Interviewer: The target is a YafQ family toxin from a type II toxin-antitoxin system: MMRIVQPSLFKKDVKRMRKRGKDLEKLKVVIQHLVAGDTLPVRNKDHALSGNWAGWRDCHIEPDWLLLYQVTEEALILGRTGTHADLF

The starting nanobody, numbered sequentially, is: EVKLVESGGGLVQPGGSLRLSCAASGRTSDIDLIGWYRQTPGKQRDLVAGILLGEIELYGDSVKGRFTISRDNTKNTVYLQMNSLKPEDTAVYYCAASRTYGLTDVVRTYWGQGTQVTVSS

Designer: All structures and binding effects here are computed predictions, not measurements.

Interviewer: The binder's Ser98, in CDR3, hydrogen-bonds to target Gln6. S98Q: keep or toss, binding-wise?

Designer: Toss; predicted binding worsens. Glutamine reaches the backbone of target Ile4, but binder Tyr37 loses its own hydrogen bond there, possibly a poor trade.

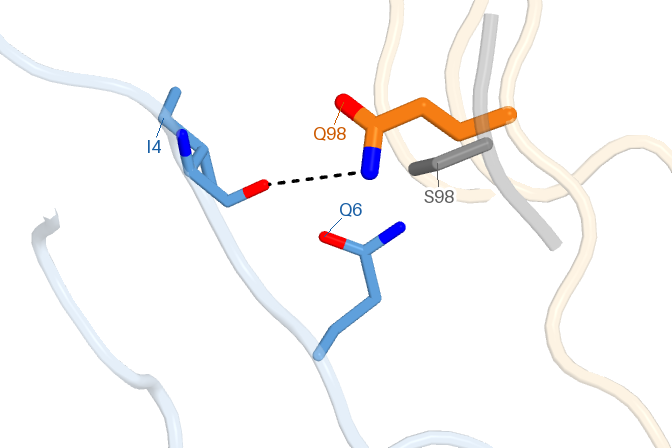
S98Q beside target Ile4 and Gln6, with the old side chain gray, the new one orange and target residues blue. The close-ups each come from a single predicted structure, whose polar contacts are dashed; the discussion ignores those that don't recur across predictions.

Interviewer: Binder Ile56, in CDR2, rests against target Lys28. Assume I56V is introduced. Is binding predicted to drop?

Designer: Yes, sharply, and the nanobody can't be placed reliably. Valine is one carbon smaller and may leave the space beside this target helix underfilled.

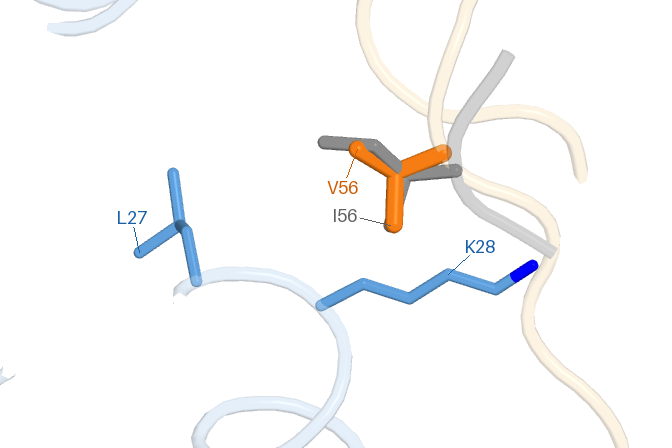
I56V beside target Leu27 and Lys28.

Interviewer: Binder Gly102, in CDR3, only grazes target Ser8. Say whether G102P raises binding.

Designer: It doesn't; predicted binding is flat. Proline also just skims Ser8. Hydrogen bonds gained elsewhere in the loop may offset contacts lost with target Ile4 and Val35. Glycine stays.

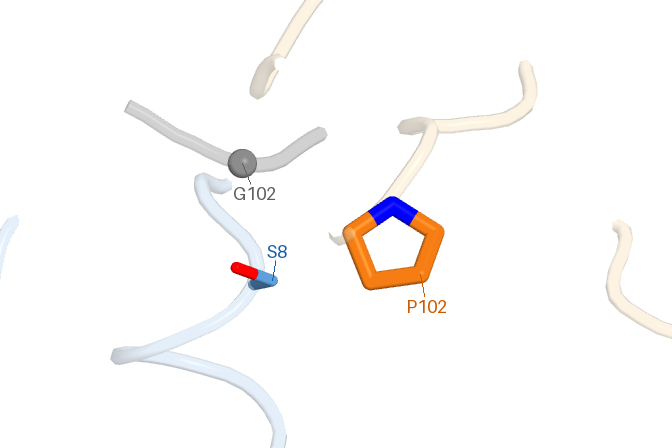
G102P beside target Ser8.

Interviewer: Binder Tyr59 bonds through its backbone to target Gln32, while Ser98, Thr100 and Tyr101 together cover target Val5 through Ser8, plus Lys11. Is it correct that a variant with Y59H, S98H, T100H and Y101Q outperforms the parent sequence?

Designer: No, it's predicted to underperform badly, with no dependable binding geometry. Disturbing so much of CDR3's contact surface could explain that, but no single substitution can be blamed.

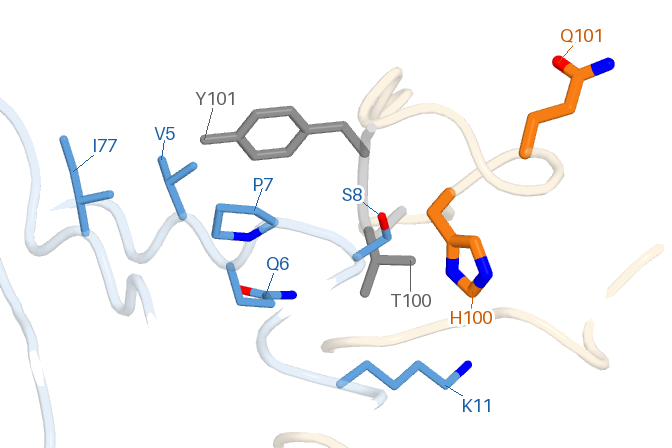
T100H and Y101Q near target Val5 through Ser8 and Lys11.

Interviewer: Back to binder Ile56, against target Lys28. What does I56F do to the strength of the complex?

Designer: It's predicted to strengthen it, so I56F joins the parent sequence. Phenylalanine keeps the Lys28 contact and adds target Val14 and Leu24. The ring probably fills a hydrophobic space between helices, which also fits the smaller valine faring poorly.

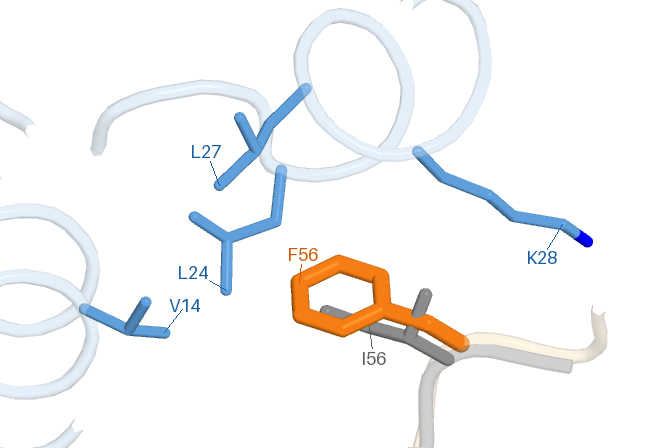
I56F among target Val14, Leu24, Leu27 and Lys28.

Interviewer: Binder Ser98 now only brushes target Gln6. If this parent sequence acquires S98Q, which way does binding move?

Designer: Probably nowhere; the prediction is level, and serine stays. Glutamine again bonds to the backbone of target Ile4. Binder Tyr37 has already lost its bond there, which may be why the substitution now costs nothing.

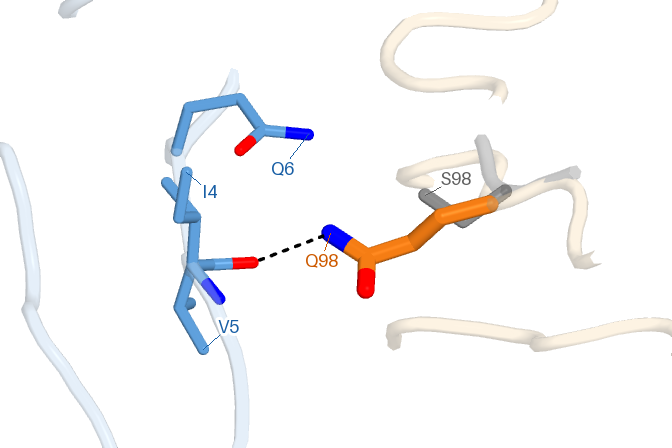
S98Q beside target Ile4, Val5 and Gln6.

Interviewer: Binder Tyr59 has its backbone bond to target Gln32, and CDR3's Asp105 touches target Pro7. Y59S with D105M: keep or toss?

Designer: Toss; predicted binding worsens greatly. Serine retains the bond and methionine touches target Pro7 and Ile77, while binder Leu47 loses target Ile4. Those contacts don't readily explain so large a drop.

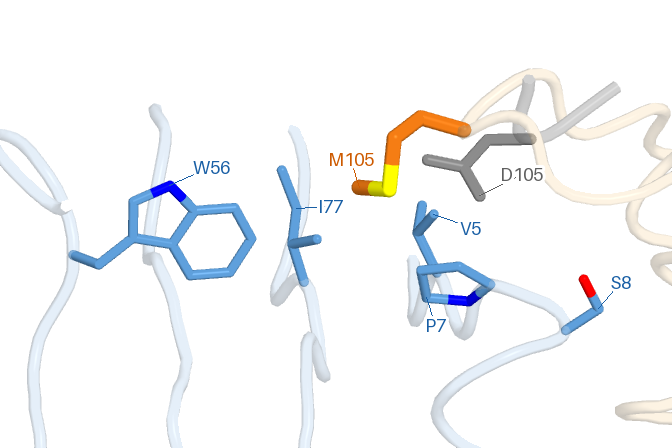
D105M near target Pro7, Ser8 and Ile77.

Interviewer: In CDR2, Leu52 lies against target Ile4 and Gln6, and Glu57 hardly reaches target Lys28 and Gln32. Assume L52D and E57I are introduced. Is binding predicted to drop?

Designer: Yes, steeply, and no convincing bound arrangement emerges. Putting a charge beside hydrophobic Ile4 may be costly, as may removing one near Lys28.

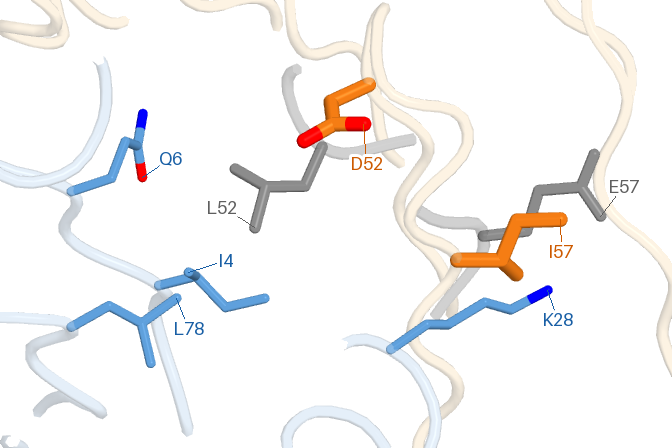
L52D and E57I, laid onto the parent's pose, near target Ile4, Gln6 and Lys28.

Interviewer: CDR1's Asp32 touches target Gln6 and forms a salt bridge with Lys11. Binder Leu33 and Leu52 adjoin target Ile4 and Gln6, and binder Leu53 meets target Phe10, Lys11 and Val14. Say whether combining D32S, L33F, L52F and L53F raises binding.

Designer: It doesn't; predicted binding falls steeply, leaving the placement uncertain. Three new rings may crowd the surface, and serine cannot keep the salt bridge, but these effects can't be separated.

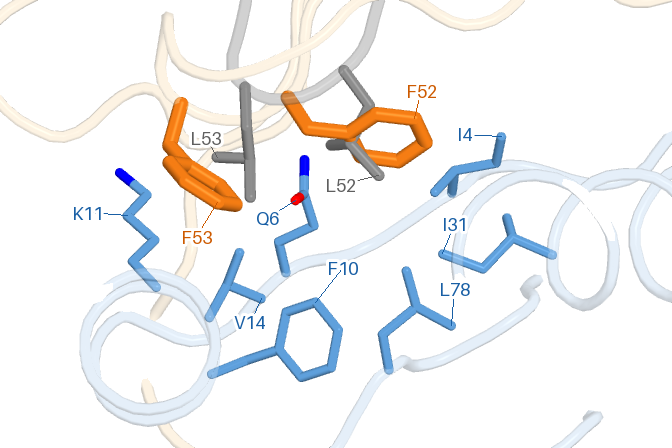
L53F and L52F near target Ile4, Gln6, Phe10, Lys11 and Val14.

Interviewer: Take binder Leu53 alone, against target Phe10, Lys11 and Val14. Is it correct that the L53D variant outperforms the parent sequence?

Designer: No, it's predicted to do far worse, without a trustworthy fit. Although Lys11 is positive, this helical patch is largely nonpolar, so aspartate probably sheds water for little return.

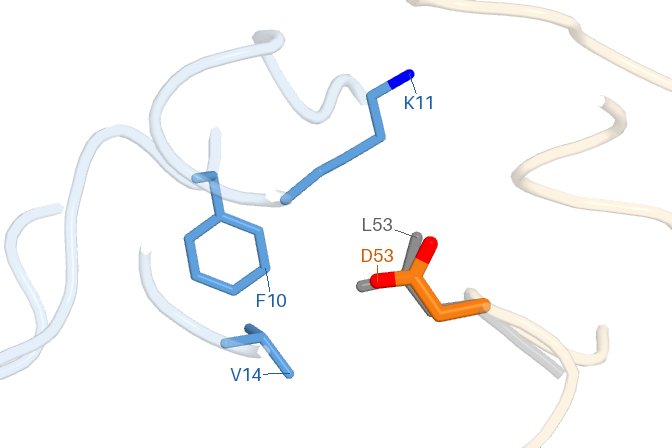
L53D, laid onto the parent's pose, beside target Phe10, Lys11 and Val14.

Interviewer: Binder Glu57 skims target Lys28 and Gln32, and its neighbor Leu58 sits against target Ile31 and Gln32. What do E57R and L58S do to the complex?

Designer: They're predicted to weaken it severely, and its geometry becomes unclear. Arginine could repel Lys28, and serine is probably too small and polar to cover Ile31.

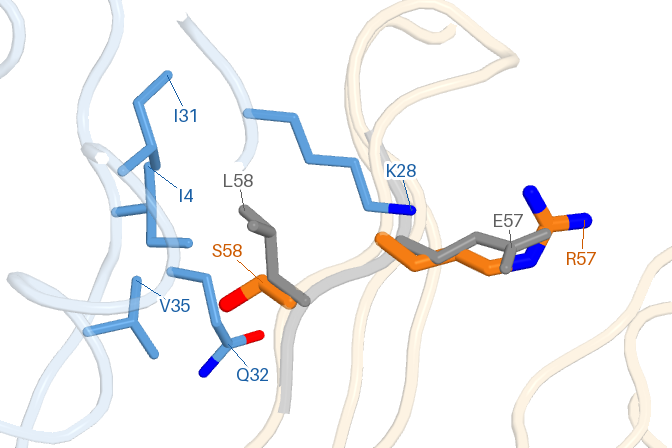
L58S and E57R, laid onto the parent's pose, near target Lys28, Ile31 and Gln32.

Interviewer: Binder Glu55 forms a salt bridge with target Arg18. In CDR3, Ser98 brushes target Gln6, Arg99 has no regular partner, and Thr100 bonds to target Gln6's backbone and touches Pro7. With E55I, S98Q, R99I and T100V, which way does binding move?

Designer: Upward, the prediction says, and all four enter the parent sequence. Ile55 lightly touches target Val14, Arg18 and Leu24, and Gln98 bonds to target Ile4's backbone. Ile99 stays unengaged, while Val100 lies against target Gln6 and Pro7. The Arg18 salt bridge appears dispensable here, but the gain belongs to the group.

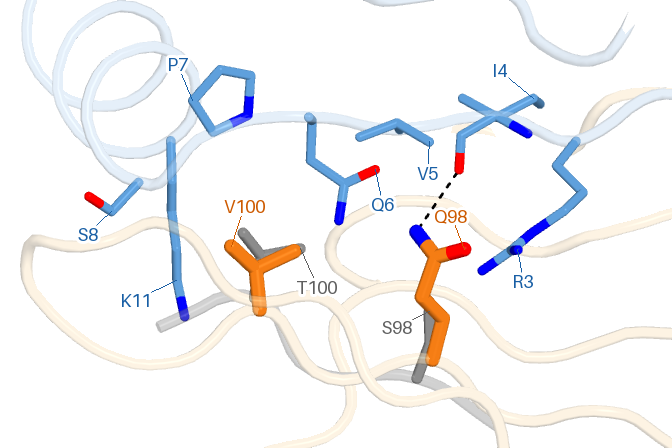
T100V and S98Q near target Ile4, Gln6 and Pro7.

Interviewer: Binder Asp32 pairs with target Lys11, and binder Asp105 now touches target Pro7 and hydrogen-bonds to Ser8. Assume D32L and D105F are introduced. Is binding predicted to drop?

Designer: Yes, heavily, with no credible docking. Neither hydrophobic side chain can make those polar interactions, which probably matters at one or both positions.

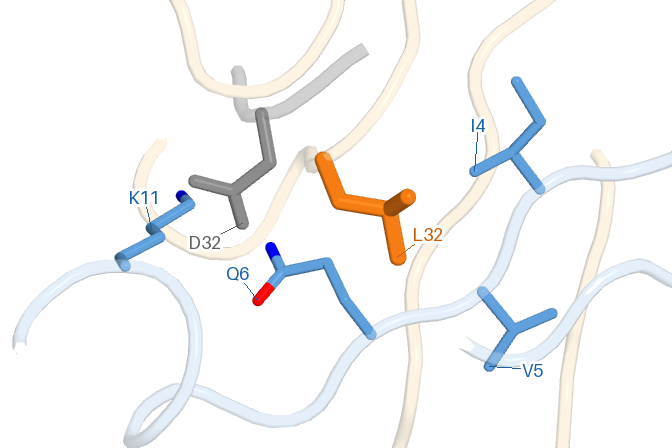
D32L near target Ile4, Val5, Gln6 and Lys11.

Interviewer: Binder Phe56 nestles among target Val14, Leu24, Leu27 and Lys28, and binder Glu57 now pairs with that lysine. In CDR3, Gln98 bonds to target Ile4 and Gly102 grazes target Ser8. F56I, E57P, Q98G and G102S: keep or toss?

Designer: Toss; predicted binding is much worse, and the new contacts are unresolved. Losing the ring, the salt bridge and the glutamine's hydrogen bond could each contribute.

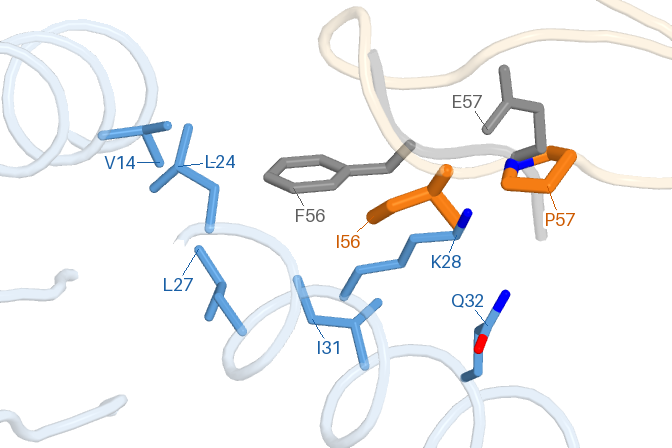
F56I and E57P near target Val14, Leu24, Leu27 and Lys28.

Interviewer: Binder Tyr101 has no persistent target contact by now, and its neighbor Gly102 still grazes target Ser8. Say whether Y101D with G102P raises binding.

Designer: It does in the prediction, and both are carried forward. Pro102's backbone hydrogen-bonds to target Ser8, while Asp101 has no lasting partner. Proline may steady the loop, but alone it is neutral in the starting design, so any benefit seems to depend on Asp101 or the intervening substitutions.

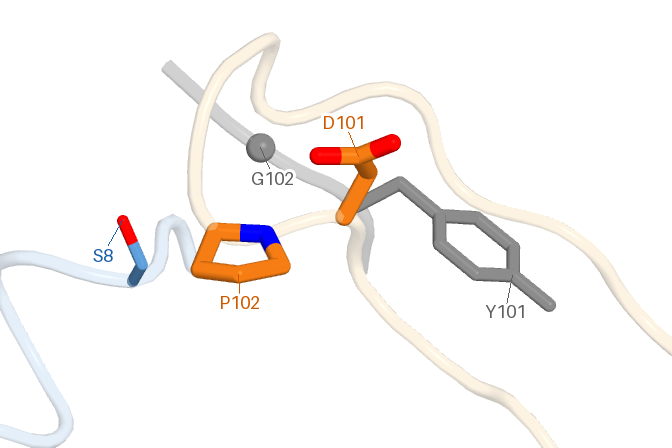
G102P and Y101D near target Ser8.

Interviewer: Binder Leu53 still covers target Phe10, Lys11 and Val14. Is it correct that L53D outperforms this parent sequence?

Designer: No, it's again predicted to underperform by a wide margin. Aspartate hydrogen-bonds to target Gln6 instead, and binder Phe56 loses target Val14. The new bond apparently cannot replace the hydrophobic packing.

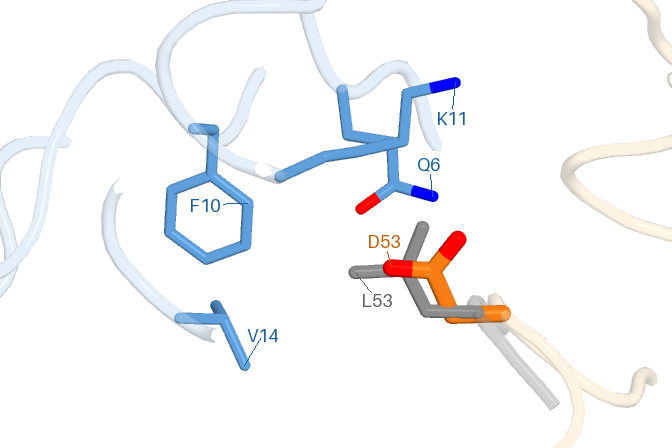
L53D near target Gln6, Phe10, Lys11 and Val14.

Interviewer: Binder Tyr59, in CDR2, bonds to target Gln32 through its backbone. What does Y59I do to the strength of the complex?

Designer: It's predicted to weaken it, so tyrosine stays. The backbone bond survives, but binder Glu57, Leu58 and Lys64 lose target Lys28, Val35 and Gln32, respectively. Tyrosine may help position its neighbors.

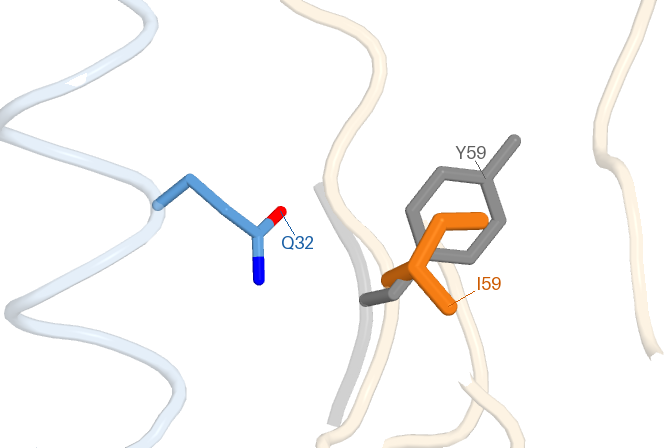
Y59I beside target Gln32.

Interviewer: Which design is best overall?

Designer: The one carrying E55I, I56F, S98Q, R99I, T100V, Y101D and G102P, predicted to bind far better than the start: EVKLVESGGGLVQPGGSLRLSCAASGRTSDIDLIGWYRQTPGKQRDLVAGILLGIFELYGDSVKGRFTISRDNTKNTVYLQMNSLKPEDTAVYYCAAQIVDPLTDVVRTYWGQGTQVTVSS

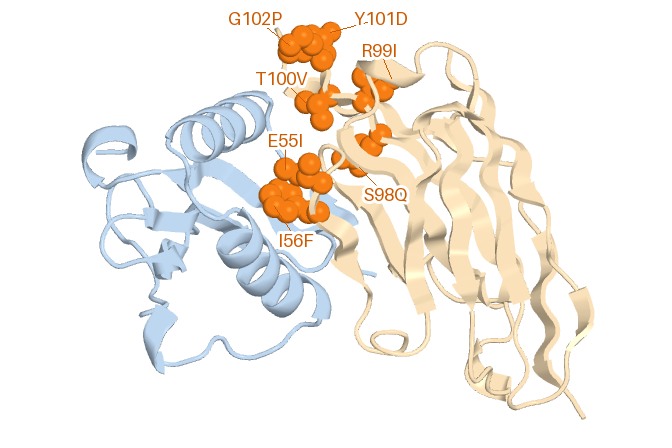
The final complex, with the target pale blue, the binder pale orange and side chains that differ from the start as orange spheres.

Interviewer: What does this target want from a binder?

Designer: The predictions favor hydrophobic CDR2 side chains against its helices: Leu53 on target Phe10 and Val14, a large ring at 56 among target Val14, Leu24 and Leu27, and Leu58 on target Ile31 and Val35. Around these, binder Asp32 and Glu57 pair with target Lys11 and Lys28. CDR3 supplies hydrogen bonds, from Gln98 to target Ile4 and from Pro102's backbone and Asp105 to target Ser8.

The clearest things to avoid are aspartate at binder position 53, a smaller side chain at 56 and losing Tyr59. The predictions also disfavor replacing the acids at 32, 57 and 105 or the leucines at 52 and 58, though that evidence comes only from combined substitutions.